Mutating a Nanobody Against Ribonuclease VapC

A helical leucine stands out at this site on ribonuclease VapC from Actinomycetota, offering a hydrophobic knob amid many charged side chains. The binder is a 116-residue nanobody. All structures and outcomes here are computed predictions of interface quality, untested by experiment.

Target sequence: MIVVGASVLVPALVDDGGSGALARERLLASDVHVPALADVEVLSAVRRAVLAGRLPAQRGAEALEDWSELTVERYPHLPLLPRAWQLRESVSAYDAQYVALAELLGVPLVTADARLSRAPGLRCAVDLLS

Starting nanobody: QLQLVESGGGLVQAGGSLRLSCTASGSVIIFGWFRQGPGKEREFVAVIYWTNGSTYYVDSVKGRFTISRDNAKNTLYLQMNSLKSEDTAVYYCAAYPRGKNGDRYWGKGTRVTVSS

Folding the sequences together gives this model.
């Protein structure tokens, strides 16, 4: 059981290289838990890649279809707000949702963001995927 | 509920070859192989993204193992060449199924023993 950040989810869907492959291996190895925000973060990242010309629109559509069909456990944000607020000086509000969820569940947060792996004050293990 | 059936395991001499198969009862998104050696934790071997066919291997098997698929049969293969004693393990396939209620699924495993 793991909480997975968007920095892992997005490469799993769109990256044909090593980062994508590592991400897909991790998703296959463990049960995935995310805040509901993950849906919007995946959409936003795929959208940016398509608009920037880094990803064909058809590949973007396929990635979002695959995301919608991957079984992940989704969690509401409101119960996480008090802890996310306490983290306001360490991580972004978006990252704080993932951190607070991992802390609540007592599981690692898997991320490809090295800055998050170094953030102070976290009460969960952070597994940096590299 | 997705079912995964592995086959093709057995006893082989070092330097030999085996081909493992895993047949899924339905469509999949991510499909792969893991193995668990005696007294060891389960480790990643190879994965394929079914949508575009992208593959990846753990370093210890690169150049020796090849993952492939047959879309018509919903079957994943692992061609294992130049087998070594350290490849001795129970090999499991795992898949993220396509569609509703697609929790991640594991096969029951097939044993590969490499004798020196």
């Amino acid at each position: 059981m793991i909480v997975v950040g968007a920095s892992v989810l997005v490469p799993a869907l769109v990256d044909d290289g090593g980062s994508g492959a590592l991400a897909r291996e991790r998703l296959l190895a463990s049960d995935v838990h995310v805040p509901a925000l993950a849906d919007v973060e995946v959409l936003s990242a795929v959208r940016r890649a398509v608009l920037a010309g880094r990803l064909p629109a058809q590949r973007g559509a396929e990635a979002l279809e695959d995301w919608s069909e991957l079984t992940v456990e989704r969690y509401p944000h409101l119960p996480l707000l008090p802890r996310a607020w306490q983290l306001r000086e360490s991580v972004s509000a978006y990252d704080a949702q993932y951190v607070a969820l991992a802390e609540l569940l007592g599981v690692p947060l898997v991320t490809a963001d090295a800055r998050l792996s170094r953030a102070p004050g976290l009460r969960c293990a952070v597994d940096l995927l590299s | 509920q997705l079912q995964l059936v592995e086959s093709g395991g057995g006893l082989v001499q070092a330097g030999g070859s085996l081909r493992l198969s895993c047949t899924a009862s339905g469509s999949v998104i991510i499909f792969g192989w893991f193995r668990q050696g005696p007294g060891k934790e389960r480790e990643f071997v190879a994965v394929i993204y079914w949508t575009n066919g992208s593959t990846y291997y753990v370093d210890s098997v690169k150049g020796r193992f090849t993952i492939s698929r047959d879309n018509a049969k919903n079957t994943l293969y692992l061609q294992m060449n130049s087998l070594k004693s350290e490849d001795t393990a129970v090999y499991y396939c795992a898949a993220y199924p396509r569609g509703k209620n697609g929790d991640r699924y594991w096969g029951k495993g097939t044993r590969v023993t490499v004798s020196s």

Numbering runs sequentially along each chain, not by an antibody scheme. At the start, binder I30, F34, A94, Y96 and R104 surround that leucine, target L28. Each nanobody mutant is made from, and compared with, the incumbent, the best design so far.

Q: Binder T51 hydrogen-bonds to target D66. What does T to R at position 51 do?

A: The modelled interaction gets much stronger, and this mutant becomes the incumbent. R51 lies against target E62 and forms salt bridges with E62, E65 and D66. A long, positive side chain probably suits this acidic helix because it reaches carboxylates that threonine cannot.

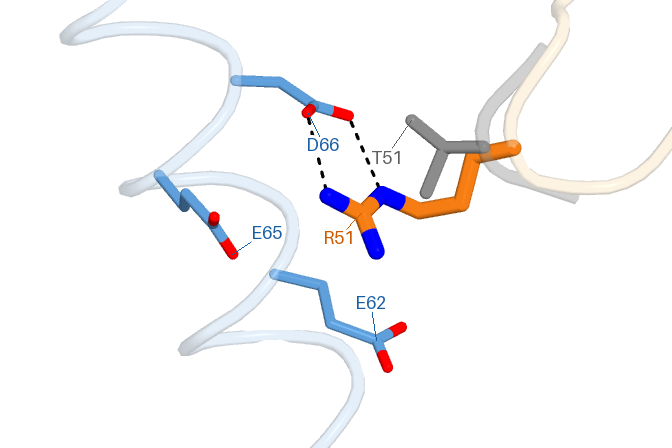
T to R at position 51, with the old side chain gray, the new one orange and target E62, E65 and D66 blue. In every panel, a dashed line is a polar contact in that particular model; the discussion ignores those that don't recur across predictions.

Q: Binder F31 grazes target L28, and binder D103 grazes target T71. Binder Y96 rests on target L27, L70 and T71, hydrogen-bonding to the T71 backbone. What follows from F to M at position 31, Y to I at position 96 and D to H at position 103?

A: The modelled interaction strengthens, and all three mutations are kept. I96 sits against target L27 and L28, binder V47 gains contact with target R24, and M31 and H103 stay peripheral. Isoleucine may fit the leucines well, though its contribution is not isolated.

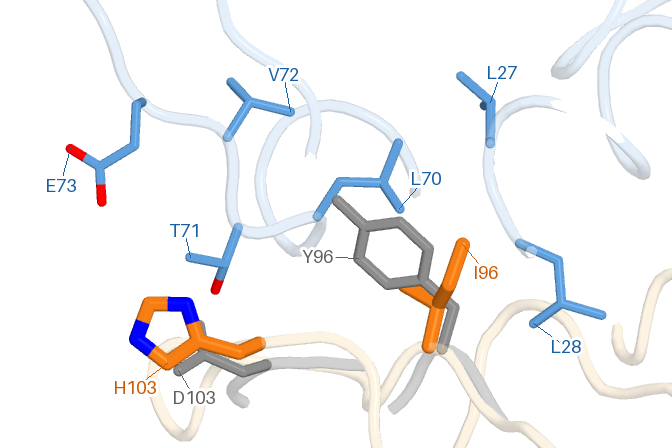
Y to I at position 96 and D to H at position 103, with target L27, L28, L70 and T71.

Q: Binder Y49 contacts target L13 and R24 and hydrogen-bonds to D66. Binder N52 hydrogen-bonds to target D16, while binder K100 skims target T71. How about Y to D at position 49, N to S at position 52 and K to R at position 100?

A: The modelled interaction is much weaker, so the incumbent stays. No reliable binding arrangement emerges. One plausible cause is trading an aromatic ring for a negative charge near target D66.

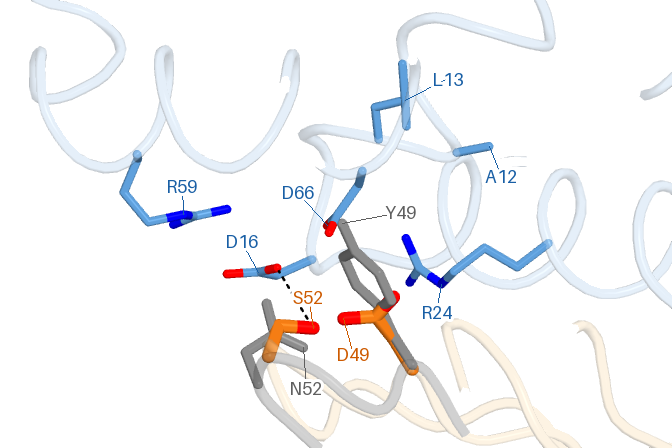
Y to D at position 49 and N to S at position 52, with target L13, D16, R24 and D66.

Q: Binder N52 still bonds to target D16, and binder P97 brushes target E69. What comes of N to L at position 52 with P to G at position 97?

A: A stronger modelled interaction makes this the incumbent. L52 gives up the bond and leans on target R59. G97 makes little contact, but the backbone of binder G99 now bonds to target E69, which loses its salt bridge to binder R98. Glycine may let the loop settle differently, although either mutation could supply the gain.

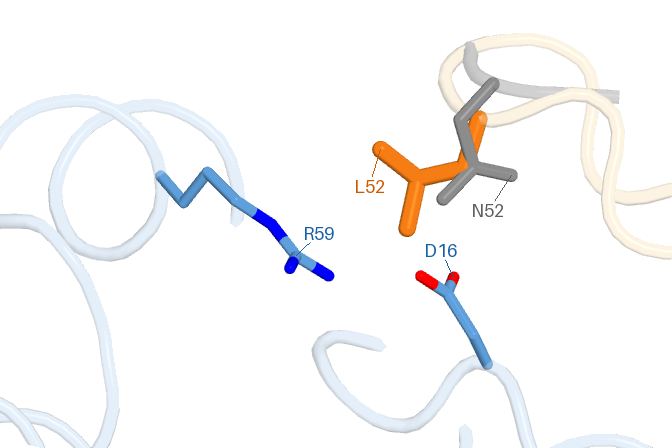
N to L at position 52, with target D16 and R59.

Q: Binder R51 pairs with target E62, E65 and D66, and binder G97 lightly meets target E69. What happens with R to I at position 51 and G to P at position 97?

A: The modelled interaction weakens sharply, and the mutant is dropped. It cannot be placed on the target with confidence. Isoleucine cannot form arginine's salt bridges, a likely cost to which a stiffer loop may add.

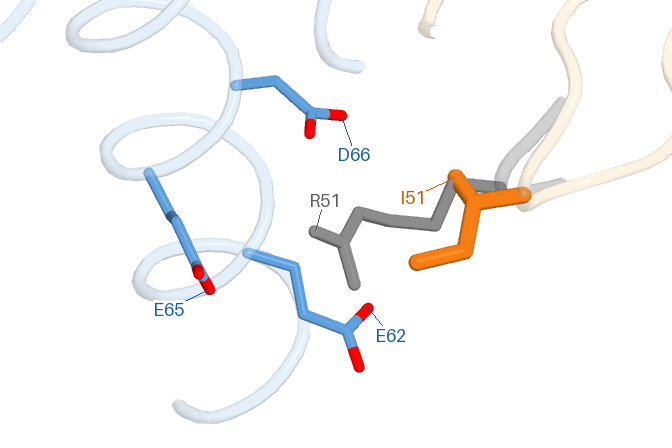
R to I at position 51, with target E62, E65 and D66.

Q: Binder Y49 lies against target L13, R24 and D66, hydrogen-bonding to D66 and the L13 backbone. Binder I96 contacts target L27, L28 and L70. How do Y to F at position 49 and I to A at position 96 fare?

A: Both carry forward, as the modelled interaction gets stronger. F49 keeps the packing against target L13 and R24 without the hydroxyl's bonds, and A96 hardly reaches the leucines. Binder S27 now hydrogen-bonds to target E69, binder I30 reaches target L27, and binder G97 pairs backbones with target T71. The smaller alanine may let its loop approach the target differently, but the two effects cannot be separated.

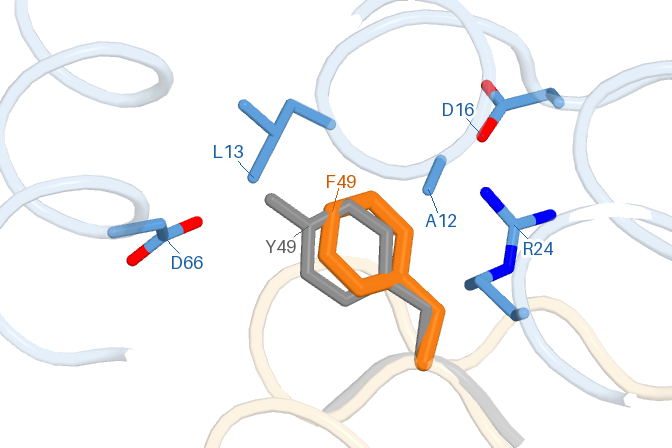
Y to F at position 49, with target L13, R24 and D66.

Q: Binder F49 rests on target L13 and R24, while binder L52 now only skims target D16 and R59. What is the effect of F to N at position 49 with L to R at position 52?

A: The modelled interaction is about the same, and the incumbent remains. N49 retains target R24 but loses L13. R52 forms a salt bridge with target D16 while sitting near the positive R59. Gains and losses may roughly cancel.

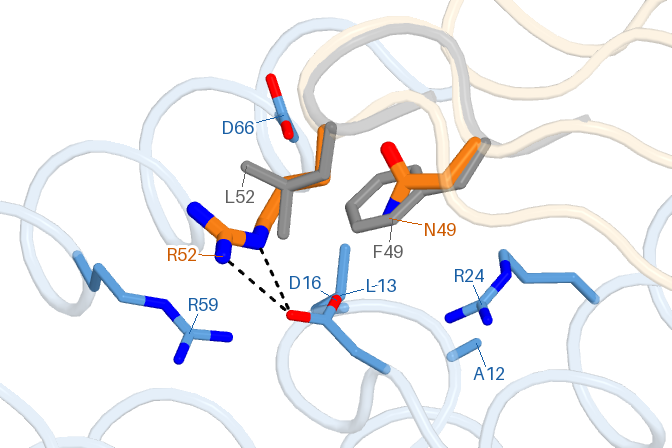
F to N at position 49 and L to R at position 52, with target L13, D16, R24 and R59.

Q: Binder F49 contacts target L13 and R24, and binder G97 bonds to the backbone of target T71. What about F to D at position 49 and G to P at position 97?

A: A much weaker modelled interaction rules this mutant out. D49 forms a salt bridge with target R24 but leaves L13. P97 loses the bond to target T71, and binder S27, I30 and V47 also lose contacts. Both the missing ring and proline, which is rigid and lacks an amide hydrogen, could contribute.

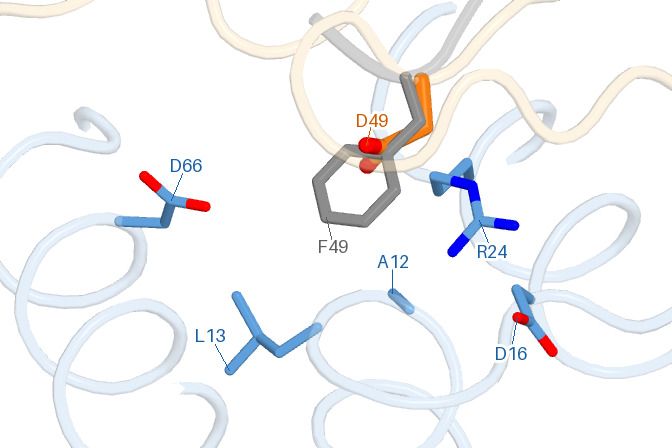
F to D at position 49, with target L13, R24 and D66.

Q: Binder R104 hydrogen-bonds to the backbones of target L27 and T71, lies along L28, S30 and V32, and bonds through its own backbone to target D31. What does R to W at position 104 do?

A: It greatly weakens the modelled interaction and is not kept. No dependable complex is predicted. Arginine's slender shape and spread of hydrogen-bond donors probably fit here in a way that a bulky indole cannot.

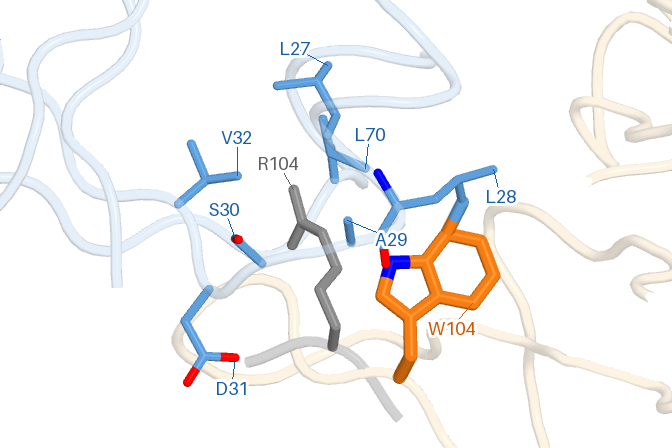
R to W at position 104, with target L27, L28, S30, D31 and V32.

Q: Binder S54 hydrogen-bonds to target D16, and binder G97 to target T71. How does a mutant with S to K at position 54 and G to Y at position 97 compare?

A: Its modelled interaction is far weaker, and the incumbent holds. With its placement uncertain, contacts offer no explanation. Both mutations add bulk, so crowding is one possibility.

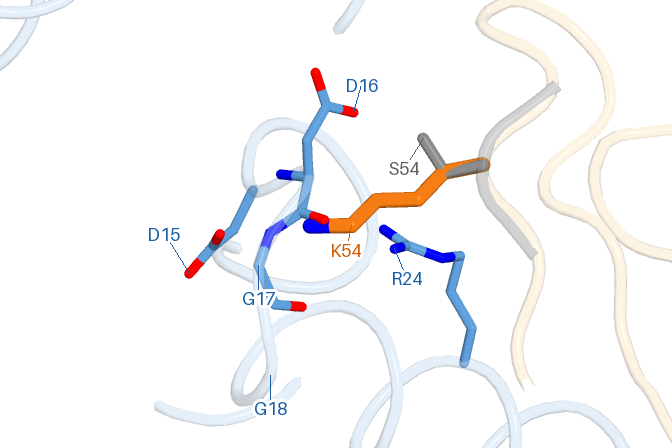
S to K at position 54, overlaid on the incumbent's pose, with target D15, D16 and R24.

Q: Binder V47 touches target R24, and binder Y56 touches target A21. What results from V to T at position 47 and Y to S at position 56?

A: The modelled interaction is essentially unchanged, and neither mutation is adopted. T47 shifts to target E25, S56 scarcely reaches target A21, and binder R98 regains a salt bridge with target E69. The original contacts may be minor, or the new ones may compensate.

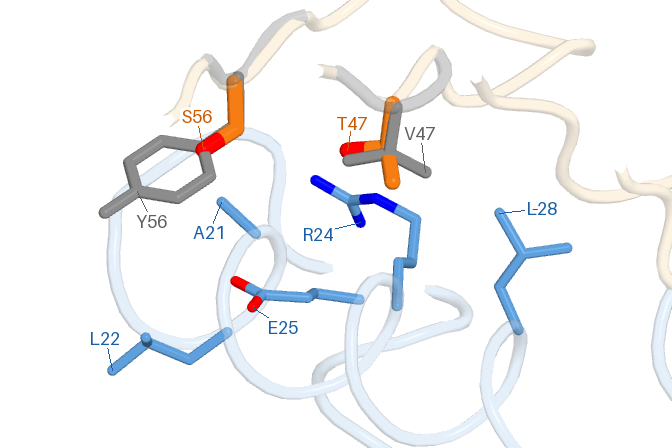
V to T at position 47 and Y to S at position 56, with target A21, R24 and E25.

Q: Binder N101 brushes target H33, T71, V72 and E73, and binder H103 hydrogen-bonds to target D31. Where do N to S at position 101 and H to E at position 103 lead?

A: The modelled interaction gets much weaker, so both are discarded. S101 stays marginal, E103 loses the bond, and binder S27 and I29 lose their hold on target E69. Glutamate may be repelled by the nearby target acids D31 and E73.

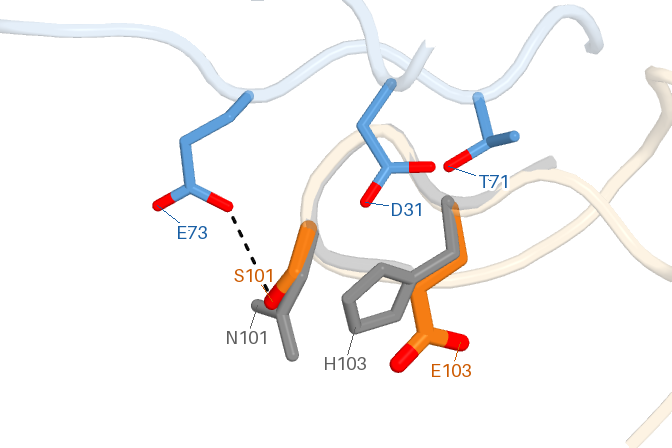
N to S at position 101 and H to E at position 103, with target D31, T71 and E73.

Q: Binder I29 nestles against target D66, E69 and L70, binder V47 meets target R24, and binder A95 grazes target L28. What happens with I to L at position 29, V to P at position 47 and A to D at position 95?

A: The incumbent stands, because the modelled interaction weakens greatly. The prediction settles on no convincing arrangement. Proline could distort a framework strand, and aspartate could put charge in hydrophobic surroundings, but neither is tested alone.

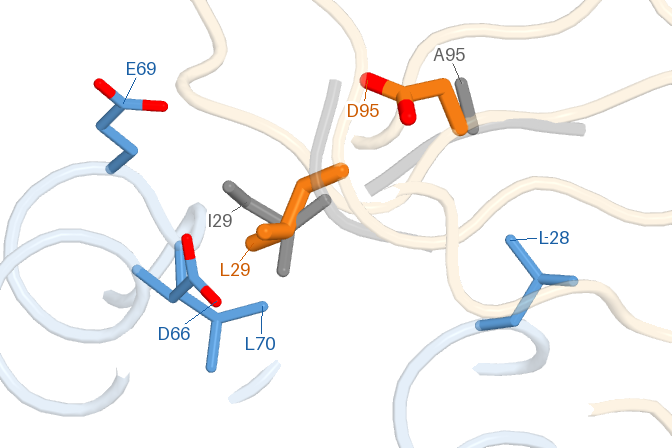
I to L at position 29 and A to D at position 95, with target L28, D66, E69 and L70.

Q: Binder Y56 rests on target A21, the backbone of binder K100 bonds to target T71, and binder R104 engages T71 and the target stretch from L27 to V32. What about Y to V at position 56, K to W at position 100 and R to Y at position 104?

A: The modelled interaction is far weaker, and nothing carries forward. There is no trustworthy complex to inspect. Losing R104 may be enough, given the tryptophan result, though the other mutations could contribute.

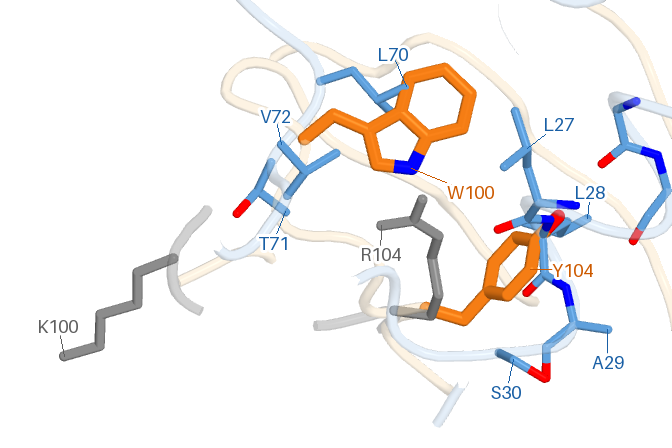
R to Y at position 104 and K to W at position 100, overlaid on the incumbent's pose, with target L27, L28, S30 and T71.

Q: Binder H103 hydrogen-bonds to target D31. What does H to N at position 103 do alone?

A: It weakens the modelled interaction, so histidine stays. N103 only brushes target D31, and a regained salt bridge between binder R98 and target E69 does not make up the difference. Asparagine probably lacks the reach or geometry for histidine's bond.

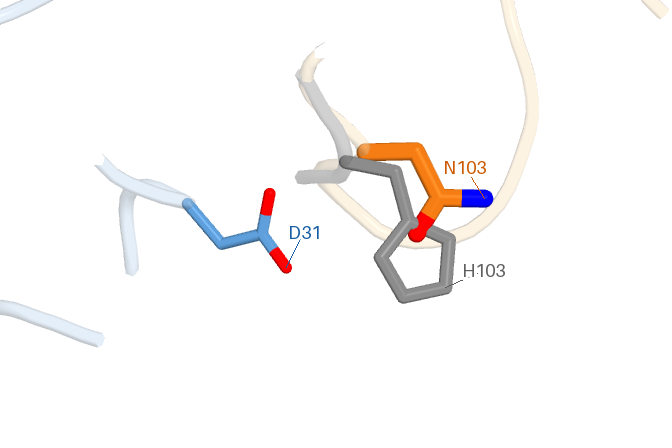
H to N at position 103, with target D31.

Q: Binder F49 sits against target L13 and R24, and binder L52 skims target D16 and R59. How do F to D at position 49 and L to S at position 52 fare?

A: The modelled interaction gets weaker, leaving the incumbent in place. D49 still touches target R24 but loses L13 and lies near the negative D66, while S52 hardly meets target D16. Lost packing and repulsion probably outweigh the new hydrogen bonds from binder S54.

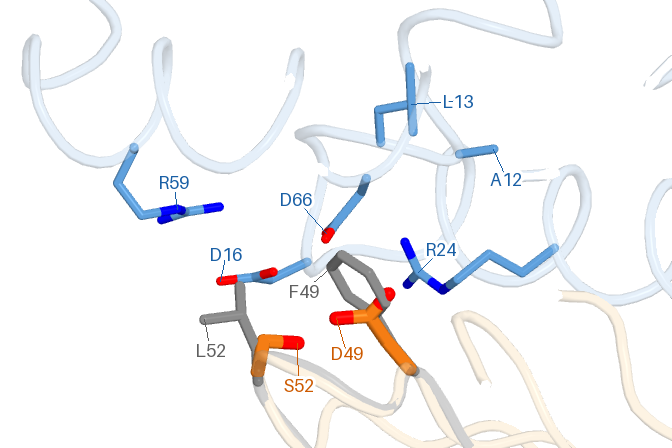
F to D at position 49 and L to S at position 52, with target L13, D16, R24 and D66.

The best design overall is the incumbent that carries M31, F49, R51, L52, A96, G97 and H103. Its interface is confidently predicted, and its modelled interaction is much stronger than the starting nanobody's.

Final sequence: QLQLVESGGGLVQAGGSLRLSCTASGSVIIMGWFRQGPGKEREFVAVIFWRLGSTYYVDSVKGRFTISRDNAKNTLYLQMNSLKSEDTAVYYCAAAGRGKNGHRYWGKGTRVTVSS

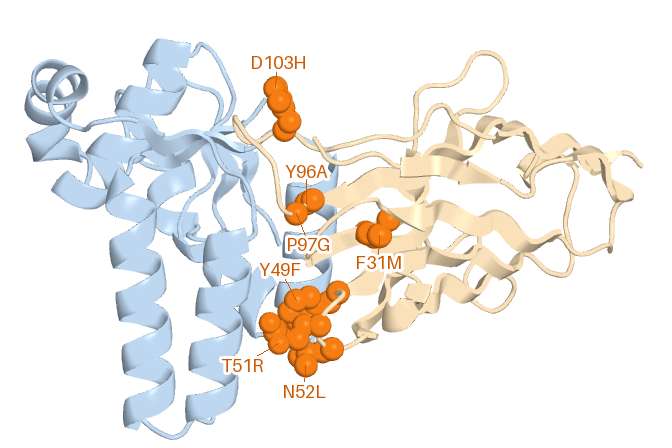
The whole final complex, with the target pale blue, the binder pale orange and side chains that differ from the start as orange spheres.

Against this target, the predictions favor arginine at binder position 51, facing target E62, E65 and D66, and arginine at position 104, bonding to the backbones of target L27 and T71. They favor histidine at 103 beside target D31 and, less conclusively, phenylalanine at 49 against target L13 and R24. Small residues at 96 and 97 accompany a loop that bonds through its backbone to target E69 and T71. Hydrophobic binder I29, I30, F34 and A94 cover the patch around target L28 and L70, while positions 47, 52 and 56 appear to allow some variation.

The predictions disfavor aromatics at 104 and asparagine at 103. On the evidence of combined mutations, they also argue against losing R51, placing acids at 49, 95 or 103, and using proline at 47 or proline or tyrosine at 97.